# A nanobody against a rhodanese domain

The target is a rhodanese domain-containing protein from bacteria of the candidate phyla.

Target sequence: MKPKDLKSKITNKEEFILLDVREREEFEPENTIPGAQNMPMGKVFLEAAKGNLPKDKKIITICKKGGRCEIVARELEKKGYDIEHLEGGIDAWKEEAS

Starting nanobody: QVQLVESGGGLVQAGGSLRLSCAASRRTSSINYMAWFRQAPGKEREFVAKIFWFFGNTTYGDSVKGRFTISRDKGKNTVYLQMDSLKPEDTAVYYCAASRAGVVGDSEDDFDYWGQGTQVTVSS

Predicted starting complex, target first:
């Protein structure tokens, strides 16, 4: 999805899970989208394999430029998750907001 | 409808500890966030802490960081607030809150479900 689509979902208080799939060392509350939960890409795949990620809620993945979060979204979509990545990542989000 | 019931409030001396509980109804599967707010007499509700239900990520208000701990027990549909090193300034009615939204801040307007409140009084 594009940054403006995510902004609309946030403004409308829609139900979803927002995952920042960067490594823990890259993540600070100030350098992500407000409300994002950090879960590194490898941990996302591990938790999915354990059955700990919901299939009945939309999941939106973010990272810096959109690459890692796209990989996560594509692989889990094949497994039946309702999941999308943020196009252009956090960098594109910050450009839209400014 | 989500129903939230707080317990564990009371009177405690400064420097003491209390543990609050908030039990949620069986319809909690749609809840993304649980939180604690507090309201002192004549003041607006103040954010205390929140927890992301699925993975347990926590956020704290500046005035309680390092002294209070939010946690949850998914099996009991319950969130807790462990309050240590209590000060008279912590005297308030403590409210449990919940939200289904994907993103919430620390504003009471971000939360849709509220408990009745439990009184915490810290004497000097």
């Amino acid at each position: 999805m594009k940054p403006k689509d995510l902004k609309s979902k946030i403004t409308n208080k829609e139900e979803f899970i927002l995952l920042d799939v960067r490594e823990r060392e890259e993540f600070e509350p100030e350098n992500t989208i407000p409300g994002a939960q950090n879960m590194p890409m490898g941990k996302v795949f591990l938790e999915a394999a354990k059955g700990n990620l919901p299939k009945d809620k939309k999941i939106i993945t973010i990272c810096k430029k959109g690459g890692r979060c796209e990989i996560v979204a594509r692989e889990l979509e094949k497994k039946g998750y309702d999941i999308e990545h943020l196009e252009g990542g956090i960098d594109a989000w910050k450009e839209e907001a400014s | 409808q989500v129903q939230l019931v707080e317990s564990g409030g009371g009177l405690v001396q400064a420097g003491g500890s209390l543990r609050l509980s908030c039990a949620a109804s069986r319809r909690t599967s749609s809840i993304n966030y649980m939180a604690w707010f507090r309201q002192a007499p004549g003041k607006e509700r103040e954010f205390v802490a929140k927890i992301f239900w699925f993975f347990g990520n926590t956020t704290y208000g500046d005035s309680v960081k390092g002294r209070f701990t939010i946690s949850r027990d998914k099996g009991k549909n319950t969130v807790y607030l462990q309050m240590d090193s209590l000060k008279p300034e912590d005297t308030a009615v403590y409210y449990c809150a919940a939200s289904r939204a994907g993103v919430v801040g620390d504003s009471e307007d971000d939360f849709d479900y509220w408990g009745q409140g439990t009184q915490v009084t810290v004497s000097s």

The site spans the target's I17–L19 strand, helix residues I10, K43 and E47, and loops around K13–F16, P34–P40 and N52–K57. Numbering runs sequentially along each chain, without an antibody scheme. Every structure and outcome here is a computed prediction, not a laboratory measurement. Each mutant is compared with the parent, the best design up to that point.

## CDR3 and CDR1 against the charged loops

Q: The binder's R100 forms a salt bridge with target E15, and A101 rests against target K13. Is R100->D/A101->R bad news for binding?

A: No, good news: predicted binding rises sharply, and this mutant becomes the parent. Both residues keep their partners but now face like charges, so those pairings do not explain the gain. Elsewhere, the binder's S29 and N57 gain hydrogen bonds to target K57 and N38, F55 reaches target E47, and D109 loses its bond to target K13. The interface may settle differently, but neither substitution can be credited alone.

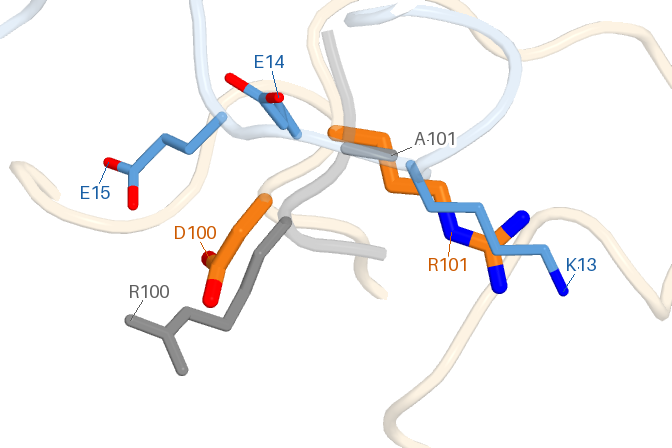
R100->D/A101->R near target K13, E14 and E15, with old side chains gray, new ones orange and target residues blue. Only one of the repeated predictions is pictured each time, with dashes for its possible hydrogen bonds; the text counts only contacts that most of the models share.

Q: The binder's S30 hydrogen-bonds through its backbone to target K57. Would S30->N compromise the hold?

A: Yes, the predicted hold weakens, and S30 stays. The bond survives, as a backbone bond can with another side chain, so the contacts leave the loss unexplained.

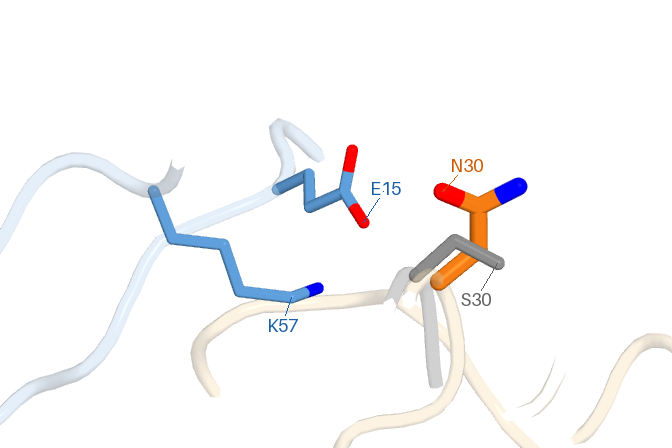
S30->N near target E15 and K57.

Q: The binder's V103 nestles against target I10 and F16. Does V103->L sacrifice binding strength?

A: Yes, a great deal of predicted strength is lost. Leucine keeps I10 but trades F16 for target P34 and G35, and the binder's S29 loses its bond to target K57. The longer side chain may fit this nonpolar niche less well than compact valine.

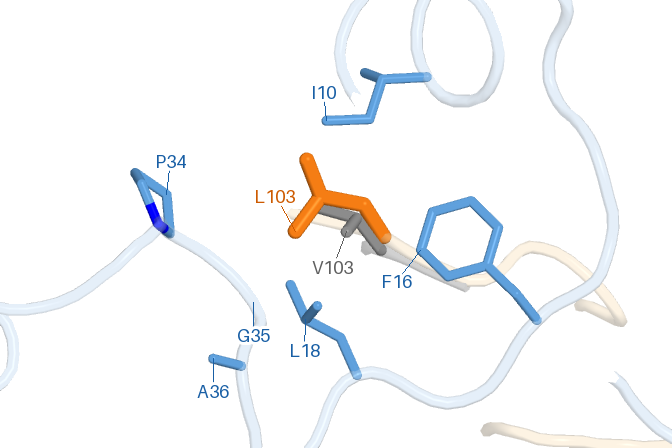
V103->L among target I10, F16, L18, P34 and G35.

## CDR2 and the middle of the site

Q: The binder's F55 lies against target L19, M39, E47 and L53. Is F55->Y bad news for binding?

A: No, predicted binding improves greatly, and Y55 joins the parent. The ring keeps M39 and now meets target K43 in place of its other partners. The binder's V103 shifts from target F16 to G35, and F54 loses touch with target K57. Tyrosine's hydroxyl probably favors a more polar setting near the lysine, though no hydrogen bond is evident.

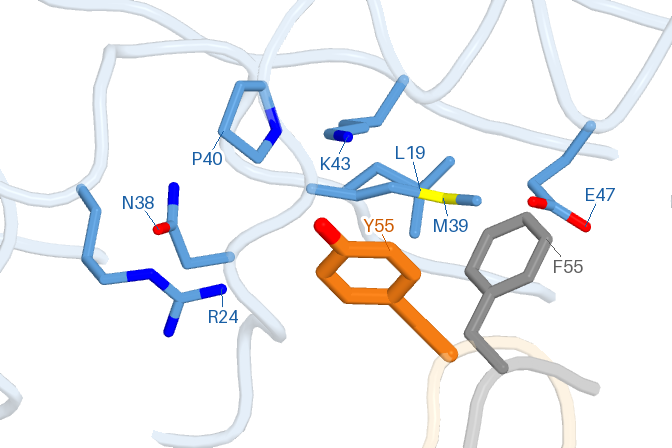
F55->Y near target L19, M39, P40, K43 and E47.

Q: The binder's N32 hydrogen-bonds to target K57 and the backbone of target F16, while D100 touches target E15. Would N32->Y/D100->E compromise the hold?

A: Yes, severely in the prediction, and the parent stands. No reliable bound arrangement emerges. A bulky ring probably cannot reproduce the small amide's hydrogen bonds, but the longer acid at 100 may also contribute.

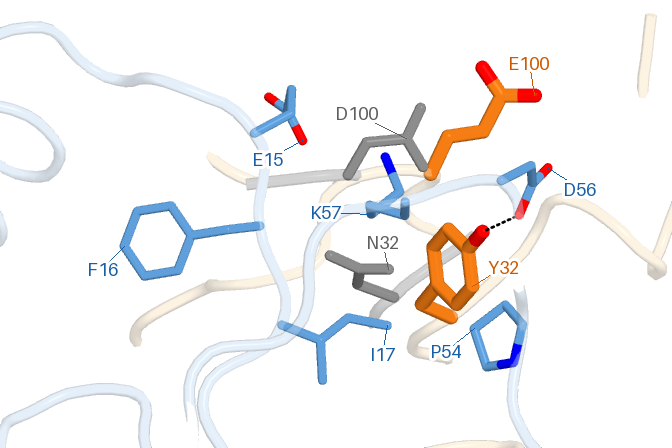
N32->Y/D100->E near target E15, F16, I17 and K57.

Q: With the binder's N32 still bonded to target F16 and K57, and D100 beside target E15, does N32->W/D100->G sacrifice strength?

A: Yes, predicted strength falls steeply, again without a trustworthy complex, and the mutant is dropped. Both mutants put a large aromatic at 32, which suggests crowding. Both also remove D100, so the cause remains open.

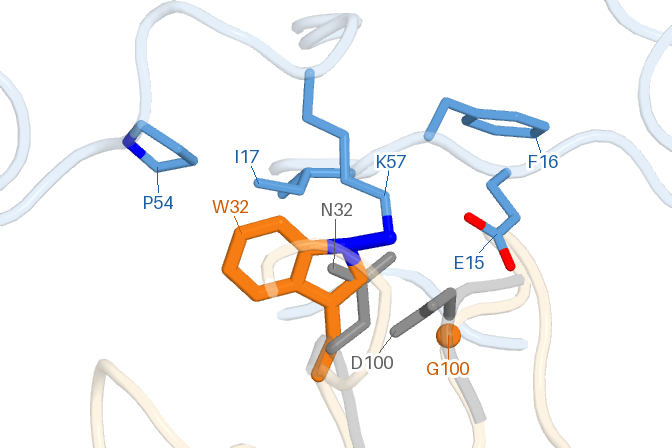
N32->W/D100->G near target E15, F16, I17 and K57.

Q: The binder's N57 leans on target Q37 and hydrogen-bonds to the backbone of target N38. Is N57->P bad news?

A: Yes, predicted binding suffers badly. Proline only grazes Q37 and loses the bond, although the binder's V103 regains target F16. Proline has no hydrogen-bond donor and constrains the backbone, and either could explain the loss.

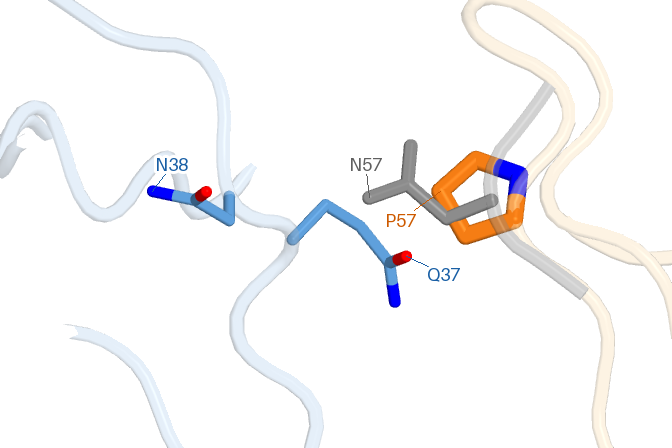
N57->P beside target Q37 and N38.

Q: The binder's Y55 sits against target M39 and K43, and V104 just brushes target G35. Would Y55->H/V104->T compromise the hold?

A: Yes, the predicted hold is far weaker, and the binder finds no convincing placement. Histidine's smaller, more polar ring may cover M39 poorly. That seems likelier than an effect at peripheral V104, but the substitutions are not tested separately.

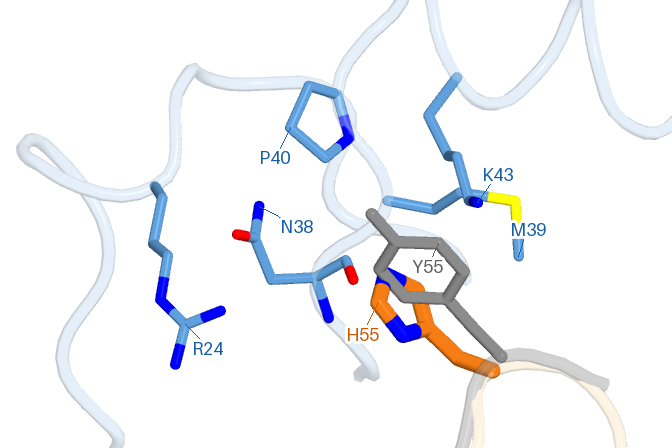
Y55->H near target N38, M39, P40 and K43.

Q: The binder's F52 covers target I17, L19 and Q37. Does F52->W sacrifice strength?

A: Yes, the predicted loss is large, so F52 stays. With no dependable structure for the mutant, we can only infer that tryptophan's fused rings are too big for a space that phenylalanine already fills.

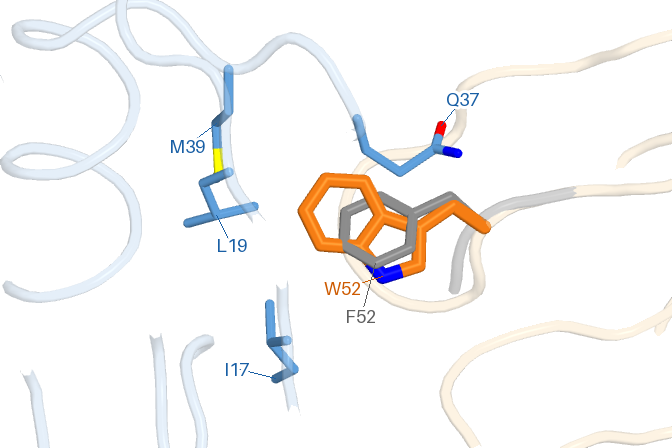
F52->W, laid onto the parent's pose, near target I17, L19, Q37 and M39.

## The flanks at target K57 and I10

Q: The binder's I31 makes only glancing contact with target K57. Is I31->T bad news?

A: No, predicted binding rises, and T31 is carried forward. Threonine is just as marginal a contact, but the binder's S29 now hydrogen-bonds to target D56 and rests on target K57. The binder's R26 also approaches that lysine, despite their like charges. Removing a bulky hydrophobic side chain may let CDR1 settle closer.

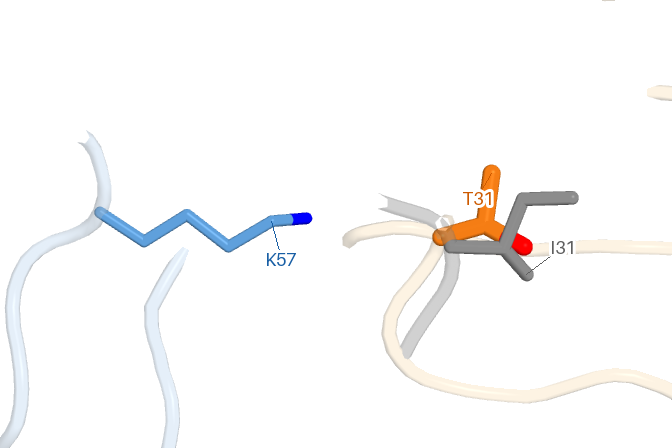
I31->T beside target K57.

Q: The binder's V103 now touches target I10 and G35. Would V103->P compromise the hold?

A: Yes, the predicted hold loosens, and valine stays. Proline keeps both partners and adds target F16, but the binder's S29 and R26 draw away from target K57, and N57 stops leaning on target Q37. Taken with leucine, this suggests that valine's shape matters more than the number of neighbors touched.

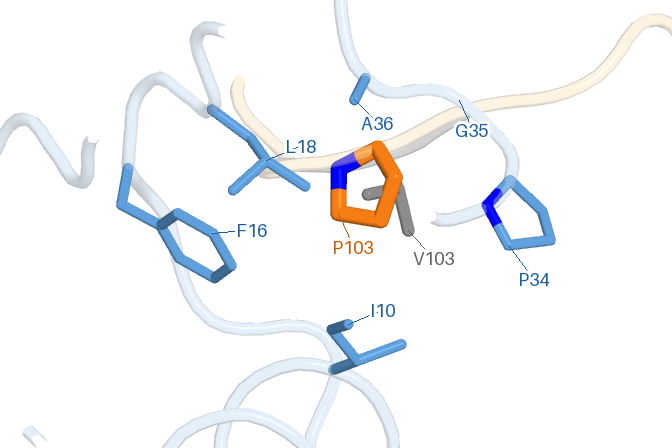
V103->P among target I10, F16, L18, P34 and G35.

Q: The binder's T31 only skims target K57. Does T31->A sacrifice strength?

A: No, predicted strength is about preserved, and the parent keeps T31. Alanine skims K57 in the same way. Threonine's advantage over isoleucine therefore probably comes from reduced bulk rather than from its hydroxyl.

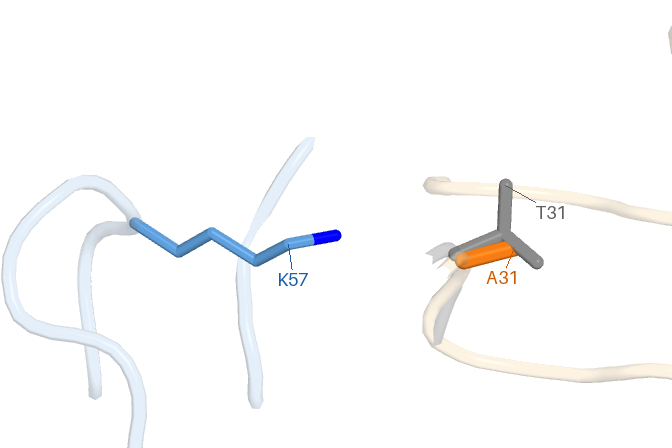
T31->A beside target K57.

## Aromatic and charged contacts across the site

Q: In this parent, the binder's Y55 contacts target M39, P40 and K43, while D100 touches target E15 and forms a salt bridge with target K57. Is Y55->F/D100->R bad news?

A: Yes, predicted binding drops sharply, and both reversions are discarded. Phenylalanine returns to target L19, E47 and L53 while keeping M39. Arginine touches E15 without a salt bridge and cannot pair with K57. The binder's S29 also loses target D56 and K57. The earlier F55->Y result implicates position 55, and the lost salt bridge may add to the cost.

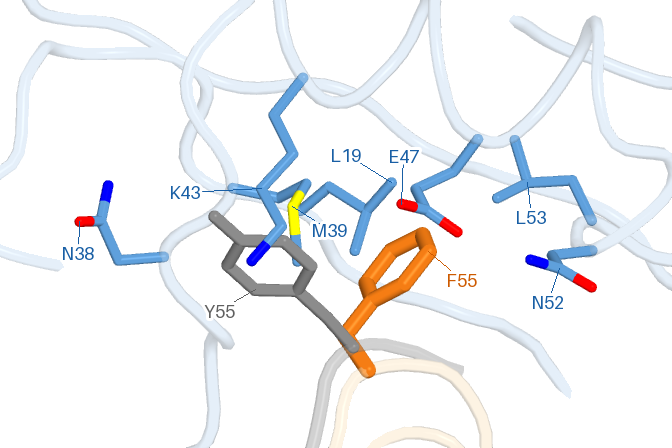
Y55->F near target L19, M39, K43, E47 and L53.

Q: The binder's R26 sits near target K57, positive beside positive. Would R26->E compromise the hold?

A: Probably not: the predicted hold stays about the same, and R26 is retained. Glutamate finds no lasting partner, the binder's R27 moves near K57 instead, and S29 no longer rests on that lysine. Charge at this probably exposed position seems to matter little.

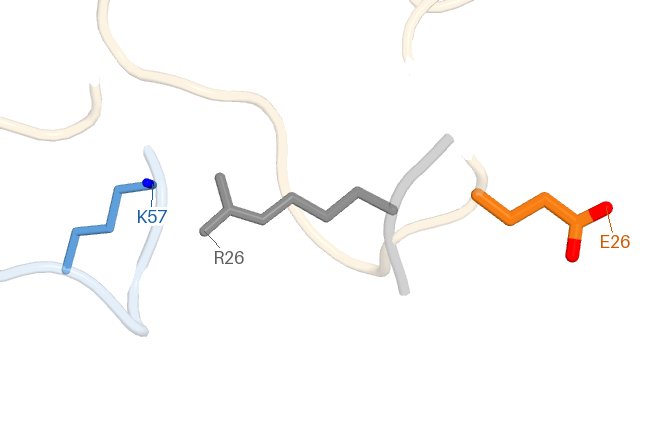
R26->E near target K57.

Q: The binder's F54 lies on target I17, P54 and K57, and Y55 on target M39, P40 and K43. Does F54->M/Y55->W sacrifice strength?

A: Yes, much predicted strength is lost, and the parent stands. Methionine keeps I17 and P54 but loses K57. Tryptophan keeps M39 and turns toward target I17, L19, Q37 and L53, while the binder's S29 loses target D56 and K57. Like phenylalanine, tryptophan misses K43, which may matter, though either substitution could be responsible.

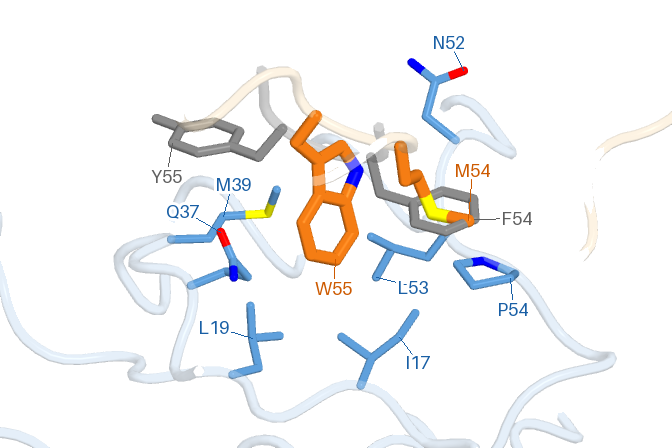
F54->M/Y55->W near target I17, L19, Q37, M39, L53 and P54.

Q: The binder's D100 touches target E15 and pairs with target K57. Is D100->W bad news?

A: Yes, predicted binding suffers greatly. Tryptophan still touches E15, but the salt bridge is gone. Despite some new contacts nearby, the binder's G102 loses its backbone bond to target F16, and Y55 slips off target P40. This lone substitution suggests that a short acid suits the position, even beside E15.

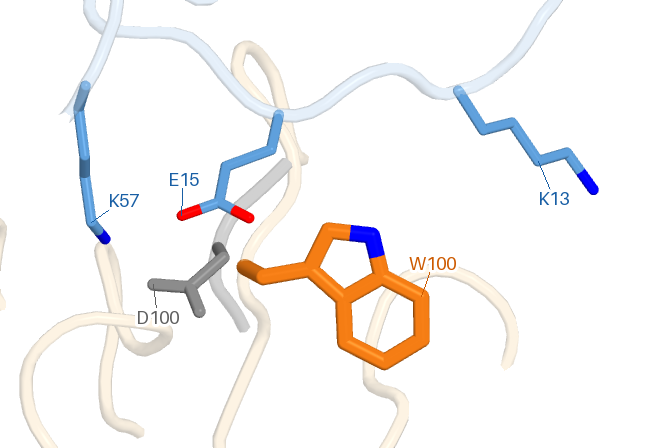
D100->W near target K13, E15 and K57.

## What the target wants

The best design carries I31->T/F55->Y/R100->D/A101->R. It is predicted to bind far better than the start, with a confidently modelled interface.

Final sequence: QVQLVESGGGLVQAGGSLRLSCAASRRTSSTNYMAWFRQAPGKEREFVAKIFWFYGNTTYGDSVKGRFTISRDKGKNTVYLQMDSLKPEDTAVYYCAASDRGVVGDSEDDFDYWGQGTQVTVSS

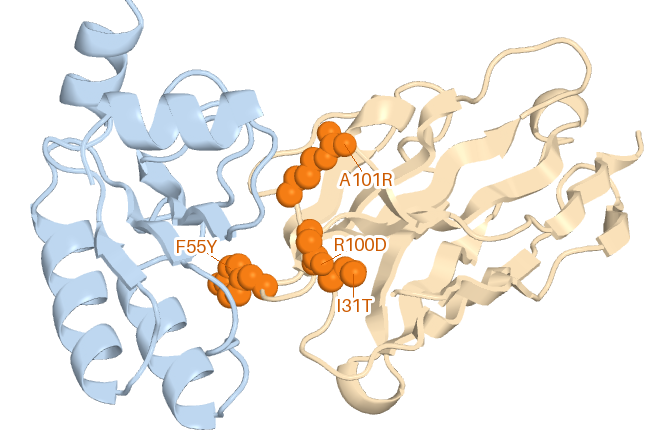
The final complex, with the target pale blue, the binder pale orange and side chains that differ from the start as orange spheres.

The predictions favor closely fitted aromatics in the binder's CDR2: F52 and F54 over target I17, and Y55 against target M39, P40 and K43. Polar side chains surround them, with the binder's N32 bonding to target F16 and K57, Y33 to target G35 and Q37, and N57 to target N38.

In CDR3, they favor aspartate at 100 within reach of target K57, backbone bonds from G102 to target E14 and F16, and valine at 103 against target I10. R101 is retained but never tested alone. In CDR1, they favor serine at 30 and a small residue at 31, with S29 reaching target D56, while position 26 tolerates either charge.

They disfavor tryptophan at binder positions 52 and 100, proline at 57 and 103, and leucine at 103. Large rings at 32, methionine at 54, and histidine or tryptophan at 55 are also suspect, although each is tried only in combination. Nearby like charges are not by themselves a reason to reject a design here, and extra contacts alone do not predict a stronger hold.